# Tuning a minibinder against an NTF2 family protein

The target is a nuclear transport factor 2 (NTF2) family protein from Hydrogenophaga sp.: MDTLLQAEQLRADCLIRRDLEALRDMLCDDLFYIHATGIRHNKSQLLSFLENGPQFLTVGVTDPVSCLSGEYGVVTGGLQMSILRRGEAMPSLVSSWMSQIWIRSAESTCGWRLKVFQSTRQVFQDA

The starting binder is a 65-residue design with three helices: MDEDEDDDLEYYRKRAKKYESKDELREVVRVLEELLEFLKDNKKVSEENRKALENSLRIWRKLAK

Predicted complex (target, then binder):
């Protein structure tokens, strides 16, 4: 059983449920988070953004791969989200490629805390 | 044709203006380099994901200059 991929699935589920307390528990205090737009957030900025902004209607991870190295785990994959932003009538589709570094944490409920998240938008998917 | 290659650069160039300093852009570069180092020996990582990360590093290096 791959506990790192379970942690990533939990992160996706928590975004959909807007479970900010669970999200806070799975984030490192020195989080480095790069959105598909290139905007960078630390932990408090990300949590404030999530509290005040978008609804994640779907969060799907395509072909996730996990790699373990000592206390670190890396996850890569495709990420496709449908996001309804505050004040907008229709959701936006966001497709990106993501890479993440997690650190093992006995204090975290899922056994991991996210340290680095980056995603890069997929350029030509639709139209 | 090479303008299509630069569409990502212009997209992220506009976003990079929100960063406070070139040092923050260099932090992004360092993080992307760390990610690639973790992935370089892993055969399971998809070619598409690796190429996307490499392209992101190329872009952020240009922005951090």
């Amino acid at each position: 059983m791959d506990t790192l991929l379970q942690a990533e699935q939990l992160r996706a589920d928590c975004l959909i449920r807007r479970d900010l307390e669970a999200l806070r528990d799975m984030l490192c205090d020195d989080l480095f988070y790069i959105h598909a737009t290139g905007i960078r957030h630390n932990k408090s900025q990300l949590l404030s953004f999530l509290e005040n902004g978008p609804q994640f209607l779907t969060v799907g991870v395509t072909d996730p791969v996990s790699c373990l190295s000592g206390e670190y785990g890396v996850v890569t994959g495709g990420l496709q989200m449908s996001i309804l932003r505050r004040g907008e009538a229709m959701p936006s589709l966001v497709s990106s490629w993501m890479s993440q570094i997690w650190i093992r944490s006995a204090e975290s409920t899922c056994g991991w805390r996210l340290k680095v998240f980056q995603s890069t938008r997929q350029v030509f998917q639709d139209a | 044709m090479d303008e299509d290659e630069d569409d990502d650069l212009e997209y992220y160039r506009k976003r990079a203006k929100k960063y406070e300093s070139k040092d923050e852009l260099r932090e992004v570069v360092r993080v992307l380099e760390e990610l690639l180092e973790f992935l370089k020996d892993n055969k399971k990582v998809s070619e598409e994901n690796r190429k996307a990360l490499e392209n992101s590093l190329r872009i952020w290096r240009k922005l951090a200059k």

The site consists mostly of strands. The binder's helix 1 meets target residues 36–40 and Arg121, helix 2 crosses Phe32, Ile101 and Gln118, and helix 3 lies against Trp97 and Thr120.

All structures and outcomes here are computed, not measured. Each round mutates the best binder so far, the incumbent. Mutated residues are always the binder's, and the partners they touch are the target's.

## The central strands and their flanks

Round 1 tries L35F+L39M+A52L. Leu35 rests on the target's Ser99, Gln100, Ile101 and Gln118, Leu39 on Val74 and Thr76, and Ala52 on Trp97. The combination seems highly unfavorable to predicted binding. No reliable pose emerges, perhaps because the larger side chains crowd a close fit.

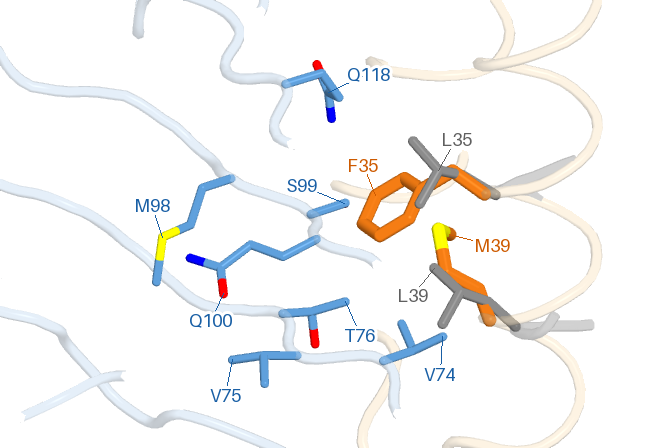
L35F and L39M near target Val74, Thr76 and Ser99, with old side chains gray, new ones orange and target residues blue. The close-ups each come from a single predicted structure, whose polar contacts are dashed; the text follows the consensus of the predictions, so the two can differ.

Round 2 is Y12T+E48Y. Tyr12 hydrogen-bonds to the backbone of target Ala36 and Arg121 and lies against Thr37 and Gly38, while Glu48 touches Trp97. Relative to the incumbent, the pair weakens the modelled association. Tyr48 keeps the Trp97 contact, but the short Thr12 loses the hydrogen bonds and only grazes the loop. Either mutation could be responsible.

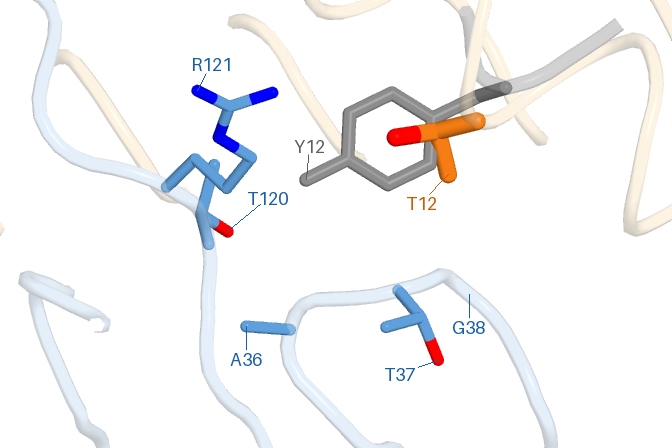
Y12T beside target Ala36, Thr37, Gly38 and Arg121.

Round 3 makes D4P+L32E. Asp4 has no stable partner, and Leu32 leans on target Gln118. Predicted engagement improves, and this variant becomes the incumbent. Glu32 keeps the packing and adds a hydrogen bond to Gln118, as does the binder's Ser56. A carboxylate plausibly suits that polar amide better than leucine does, although Pro4, still without a partner, could contribute indirectly.

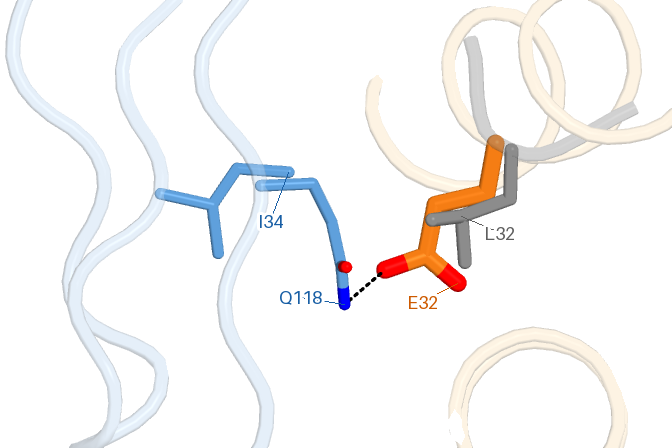
L32E with target Ile34 and Gln118.

Round 4 tests V28I+E32L+N42A. Val28 touches target Phe32, Glu32 bonds to Gln118, and Asn42 touches Cys67. The set appears unfavorable to computed binding. All three positions keep their packing, but Leu32 cannot hydrogen-bond through its side chain, which is the likeliest cost.

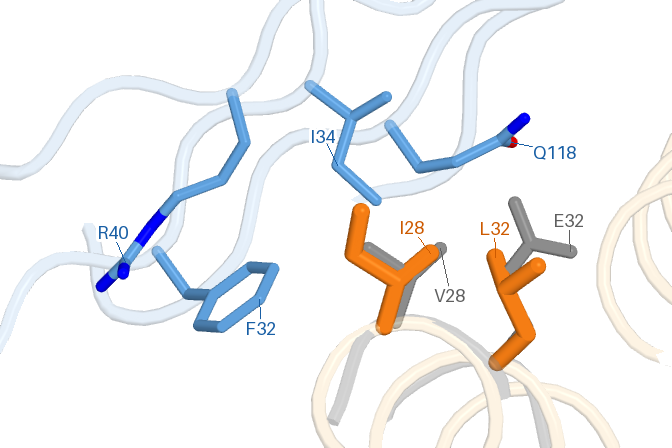
E32L and V28I near target Phe32, Ile34, Arg40 and Gln118.

## The rim and the Ala36 loop

Round 5 brings D7E+N42E+W60Q. Asp7 brushes target Arg121, Asn42 meets Cys67, and Trp60 covers Gly38. The modelled association is essentially unaltered, so the incumbent stays. Glu7 and Glu42 keep similar contacts, while Gln60 has no steady partner, suggesting that the tryptophan is dispensable. Helix 1 also trades contacts, losing the salt bridge from its Asp8 to target Arg121 but gaining hydrogen bonds from its Tyr11.

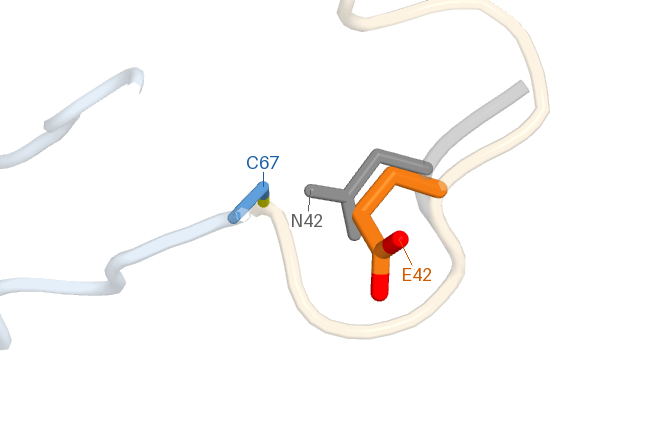
N42E next to target Cys67.

Round 6 combines Y12S+R15D+V28I. Tyr12 bonds to the target backbone at Ala36 and Arg121, Arg15 touches Ile39, and Val28 touches Phe32. Predicted engagement is comparable, and the incumbent is retained. Ser12 hardly reaches the target, Asp15 loses contact, and Ile28 stays on Phe32. New packing by the binder's Leu9, Ala16 and Ala52 may compensate, so Tyr12 is not always essential.

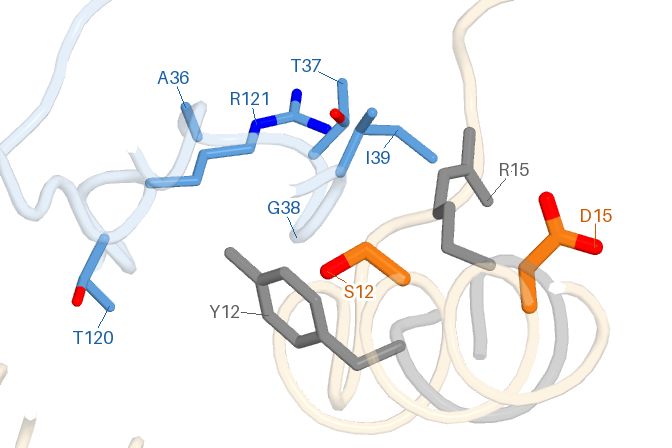
Y12S and R15D near target Ala36, Thr37, Gly38 and Ile39.

## Helix 2 and its neighbors

Round 7 is R15L+L35Q. Arg15 lies on target Ile39, and Leu35 sits among Ser99, Ile101, Val116 and Gln118. The pair looks very unfavorable to predicted binding, leaving no dependable pose. Since position 15 tolerated aspartate in round 6, suspicion falls on placing a polar amide against the greasy Ile101 and Val116.

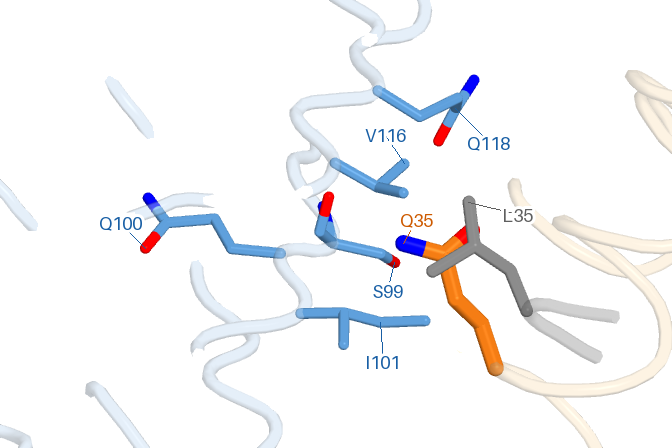
L35Q among target Ser99, Ile101, Val116 and Gln118.

Round 8 introduces E20H+E32L+N49H. Glu20 has no steady partner, Glu32 bonds to target Gln118, and Asn49 bonds to the backbone of Gly77 and Met98 beside Trp97. The modelled association is much weaker than the incumbent's. His20 gains backbone bonds to Gly38 and Arg40, and His49 reaches Ser99, but the bonds from position 49 to Gly77 and from position 32 to Gln118 disappear. The additions apparently do not repay those losses.

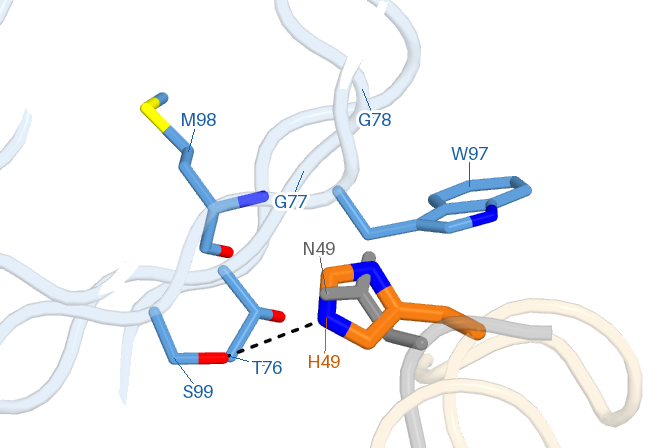
N49H near target Gly77, Trp97, Met98 and Ser99.

Round 9 tries D8E+Y12F+V31W. Asp8 forms a salt bridge with target Arg121, Tyr12 bonds to the Ala36 and Arg121 backbone, and Val31 touches Phe32 and Val116. Predicted engagement falls sharply. Glu8 trades the salt bridge for packing on Phe124, Phe12 loses its hydrogen bonds, and Trp31 spreads onto Ile101 and Lys115. Rounds 5 and 6 tolerated similar polar losses separately, so their combination or the bulky tryptophan may be to blame.

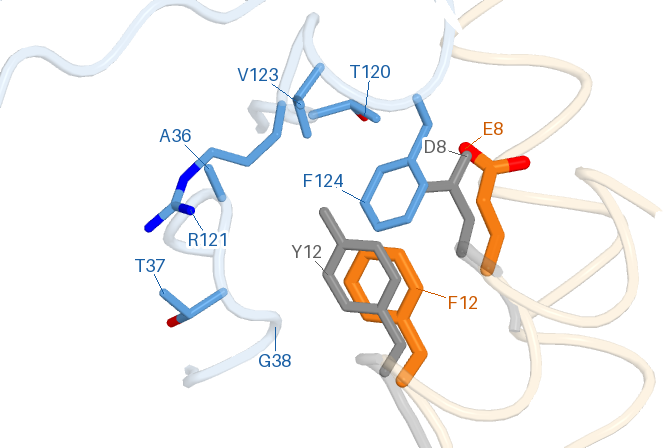
Y12F and D8E near target Thr37, Gly38, Arg121 and Phe124.

## The Gly38–Arg40 strand and the periphery

Round 10 makes E20N+V28I+F38I. Glu20 lacks a stable contact, Val28 touches target Phe32, and Phe38 covers Tyr72, Val74 and Ile101. The set seems favorable to predicted binding and becomes the incumbent. Asn20 hydrogen-bonds to the backbone of target Gly38 and Arg40, Ile28 packs against Phe32, Ile34 and Arg40, and Ile38 retains Ile101. An amide can both donate and accept hydrogen bonds, which suits exposed backbone, but no mutation can be credited alone.

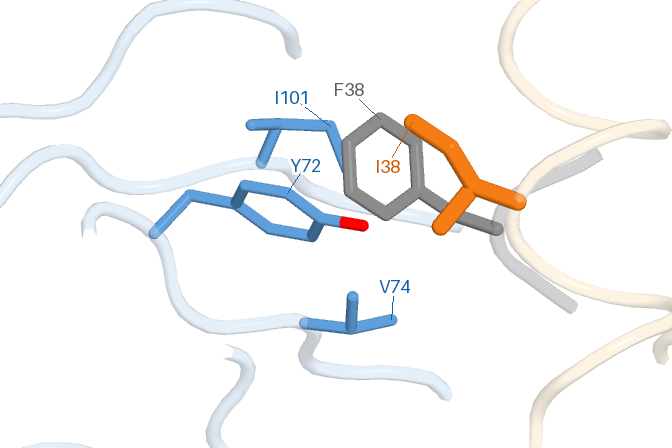
F38I facing target Tyr72, Val74 and Ile101.

Round 11 tests L25I+K51R+W60M. Leu25 and Lys51 have no steady partners, and Trp60 lies on target Gly38. The modelled association strengthens, and all three mutations carry forward. Ile25 and Arg51 remain out of contact and Met60 only skims Gly38, so their own contacts do not explain the gain. The binder may settle differently, since its Ala16 now touches Gly38 and its Ala52 packs against Thr120 and forms a backbone hydrogen bond there.

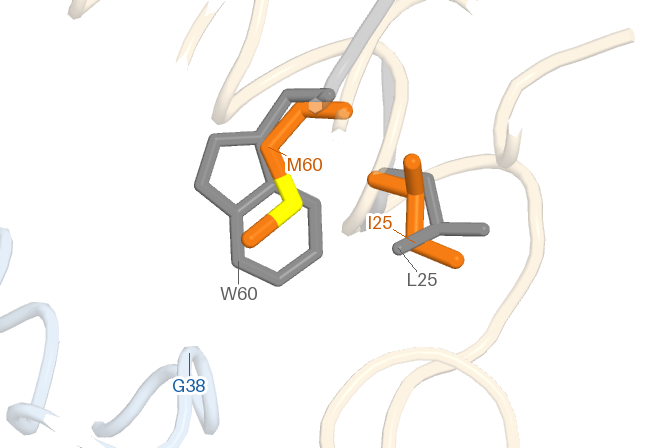
W60M and L25I, with target Gly38.

Round 12 is N20H+E32M. Asn20 bonds to the backbone of target Gly38 and Arg40, and Glu32 to Gln118. Predicted engagement is reduced. His20 keeps the Arg40 bond but loses Gly38, and Met32 only brushes Ile34 and Gln118. The binder's Tyr12 also loses its backbone bonds. As in rounds 4 and 8, a nonpolar side chain seems a poor partner for Gln118.

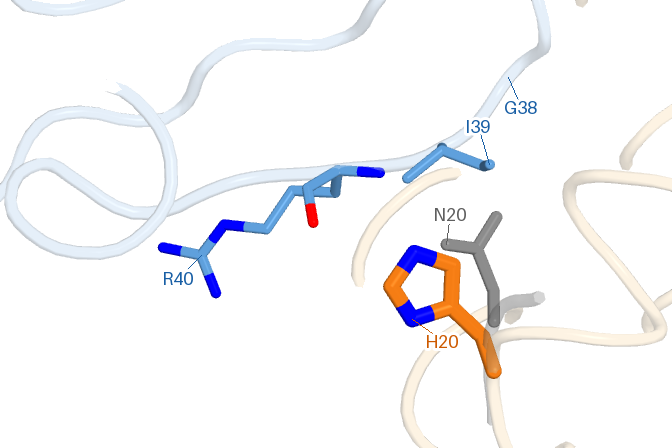
N20H alongside target Gly38, Ile39 and Arg40.

## Helices 2 and 3 across the sheet

Round 13 combines I28K+I38R+N49P. Ile28 packs against target Phe32, Ile34 and Arg40, Ile38 lightly touches Tyr72, Val74 and Ile101, and Asn49 bonds to Gly77 and Met98. The trio appears strongly unfavorable to computed binding, with no credible pose. Charges now face largely hydrophobic patches, while proline removes the bonding amide and may distort helix 3.

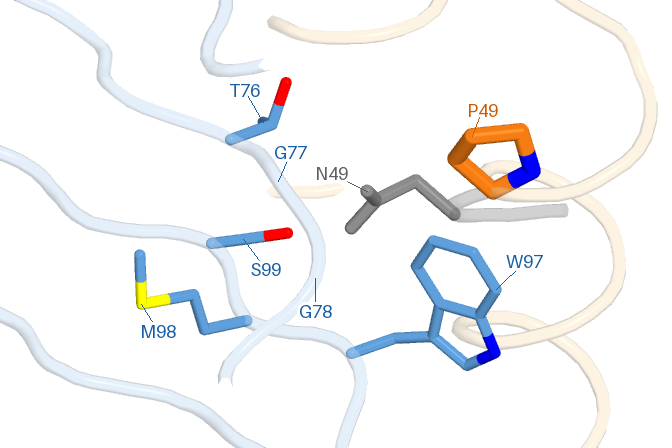
N49P overlaid on the incumbent's pose, near target Gly77, Trp97 and Met98.

Round 14 brings E27I+V31W+L35I. Glu27 and Val31 touch target Phe32, and Leu35 touches Ile101, Val116 and Gln118. The modelled association weakens relative to the incumbent. Ile27 stays on Phe32, but Trp31 leaves it for Tyr72, Ile101, Lys115 and Val116. Ile35 touches Ser99 and Ile101, giving up Val116 and Gln118. Shape seems to matter here as well as hydrophobicity.

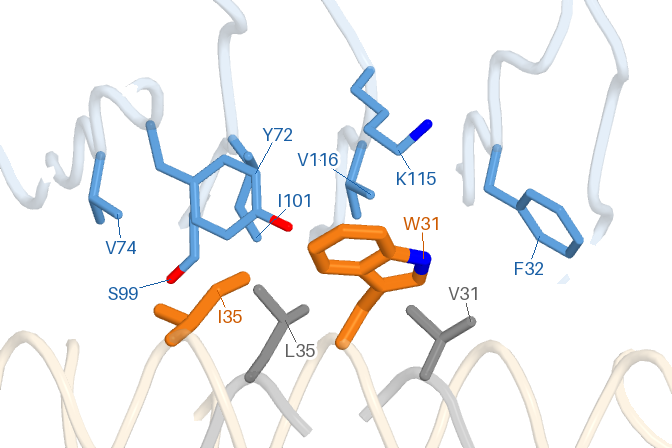
L35I and V31W near target Phe32, Ser99, Ile101 and Val116.

Round 15 tries N20V+K44S+A52G. Asn20 bonds to target Gly38 and Arg40, Lys44 touches Val65, and Ala52 nestles against Trp97 and Thr120. Predicted engagement drops steeply. Ser44 keeps its contact, but Val20 loses the hydrogen bonds and Gly52 scarcely touches its partners. Both losses probably matter, and glycine may also loosen the helix.

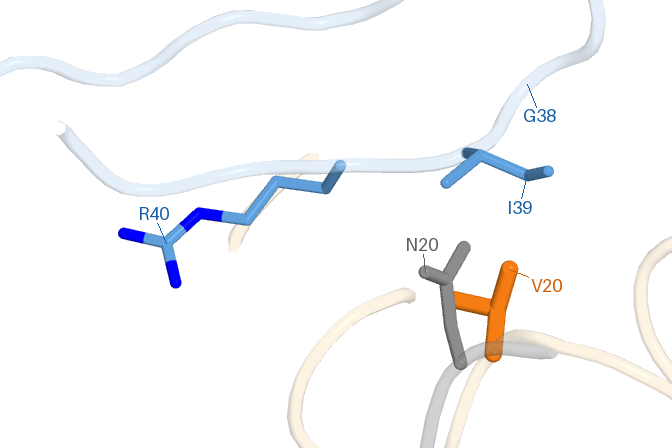
N20V beside target Gly38, Ile39 and Arg40.

Round 16 makes E27P+L35F+A52M. Glu27 rests on target Phe32, Leu35 on Ile101, Val116 and Gln118, and Ala52 on Trp97 and Thr120. These mutations seem highly unfavorable to predicted binding, and no trustworthy pose results. Positions 35 and 52 are enlarged together, as in round 1, again suggesting crowding, though proline could also disturb helix 2.

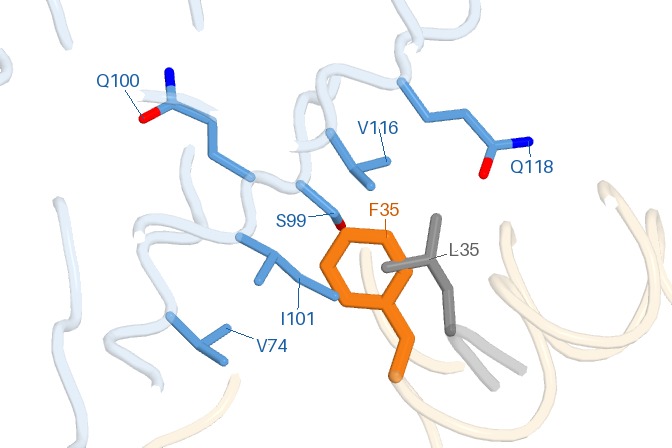
L35F near target Ser99, Ile101, Val116 and Gln118.

Round 17 is Y19N+L35A+A52I. Tyr19 lies against target Ile39, Leu35 against Ile101, Val116 and Gln118, and Ala52 against Trp97 and Thr120. The modelled association is far weaker, and the binder's placement is uncertain. Alanine may leave a hollow at position 35, while isoleucine may overfill position 52.

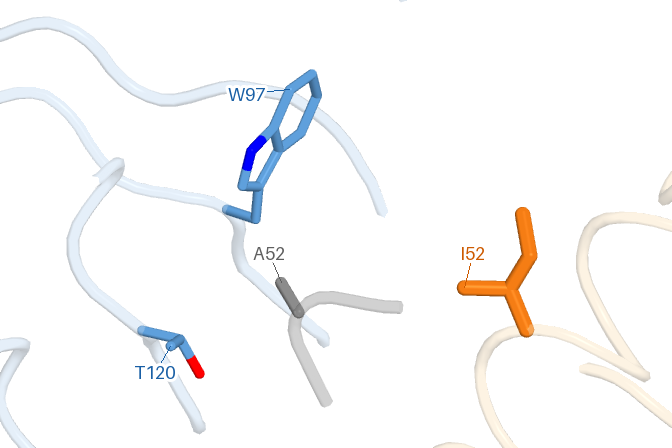
A52I overlaid on the incumbent's pose, near target Trp97 and Thr120.

## The whole interface

The best design is the round 11 variant, carrying D4P+E20N+L25I+V28I+L32E+F38I+K51R+W60M. Its interface is modelled with confidence, and it is predicted to bind far better than the start.

Its sequence is: MDEPEDDDLEYYRKRAKKYNSKDEIREIVRVEEELLEILKDNKKVSEENRRALENSLRIMRKLAK

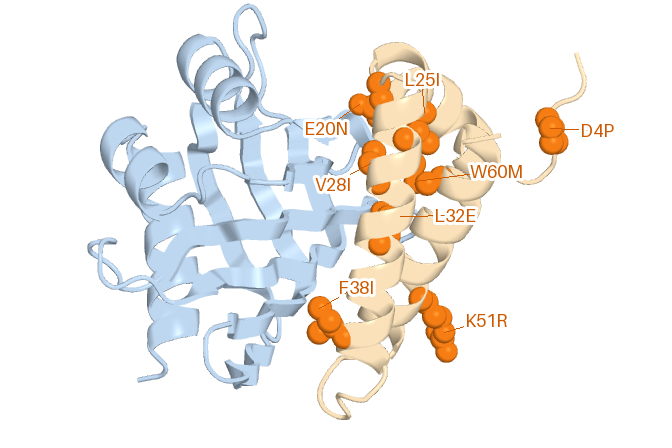
The final complex, with the target pale blue, the binder pale orange and side chains that differ from the start as orange spheres.

Against this target, the predictions favor a close fit of modest hydrophobic side chains. The binder's Leu35 suits the patch around target Ile101 and Val116, its Ile28 and Val31 suit Phe32, and its small Ala52 fits against Trp97 and Thr120. Every variant that replaces Leu35 or Ala52 fares worse, though always alongside other mutations.

The predictions also favor polar side chains where the target offers hydrogen-bond partners: binder Glu32 for Gln118, Asn20 for the Gly38 and Arg40 backbone, and Asn49 for the Gly77 and Met98 backbone. The binder's Asp8 and Tyr12 hold the Arg121 and Ala36 rim, though their contacts can sometimes be traded for others, and its positions 7, 42 and 60 look forgiving.

The models argue against tryptophan at binder position 31, a change of size or polarity at 35, anything larger or smaller than alanine at 52, and nonpolar residues at 20 or 32. More tentatively, they disfavor charges facing the hydrophobic patches and proline in the helices that cross the sheet.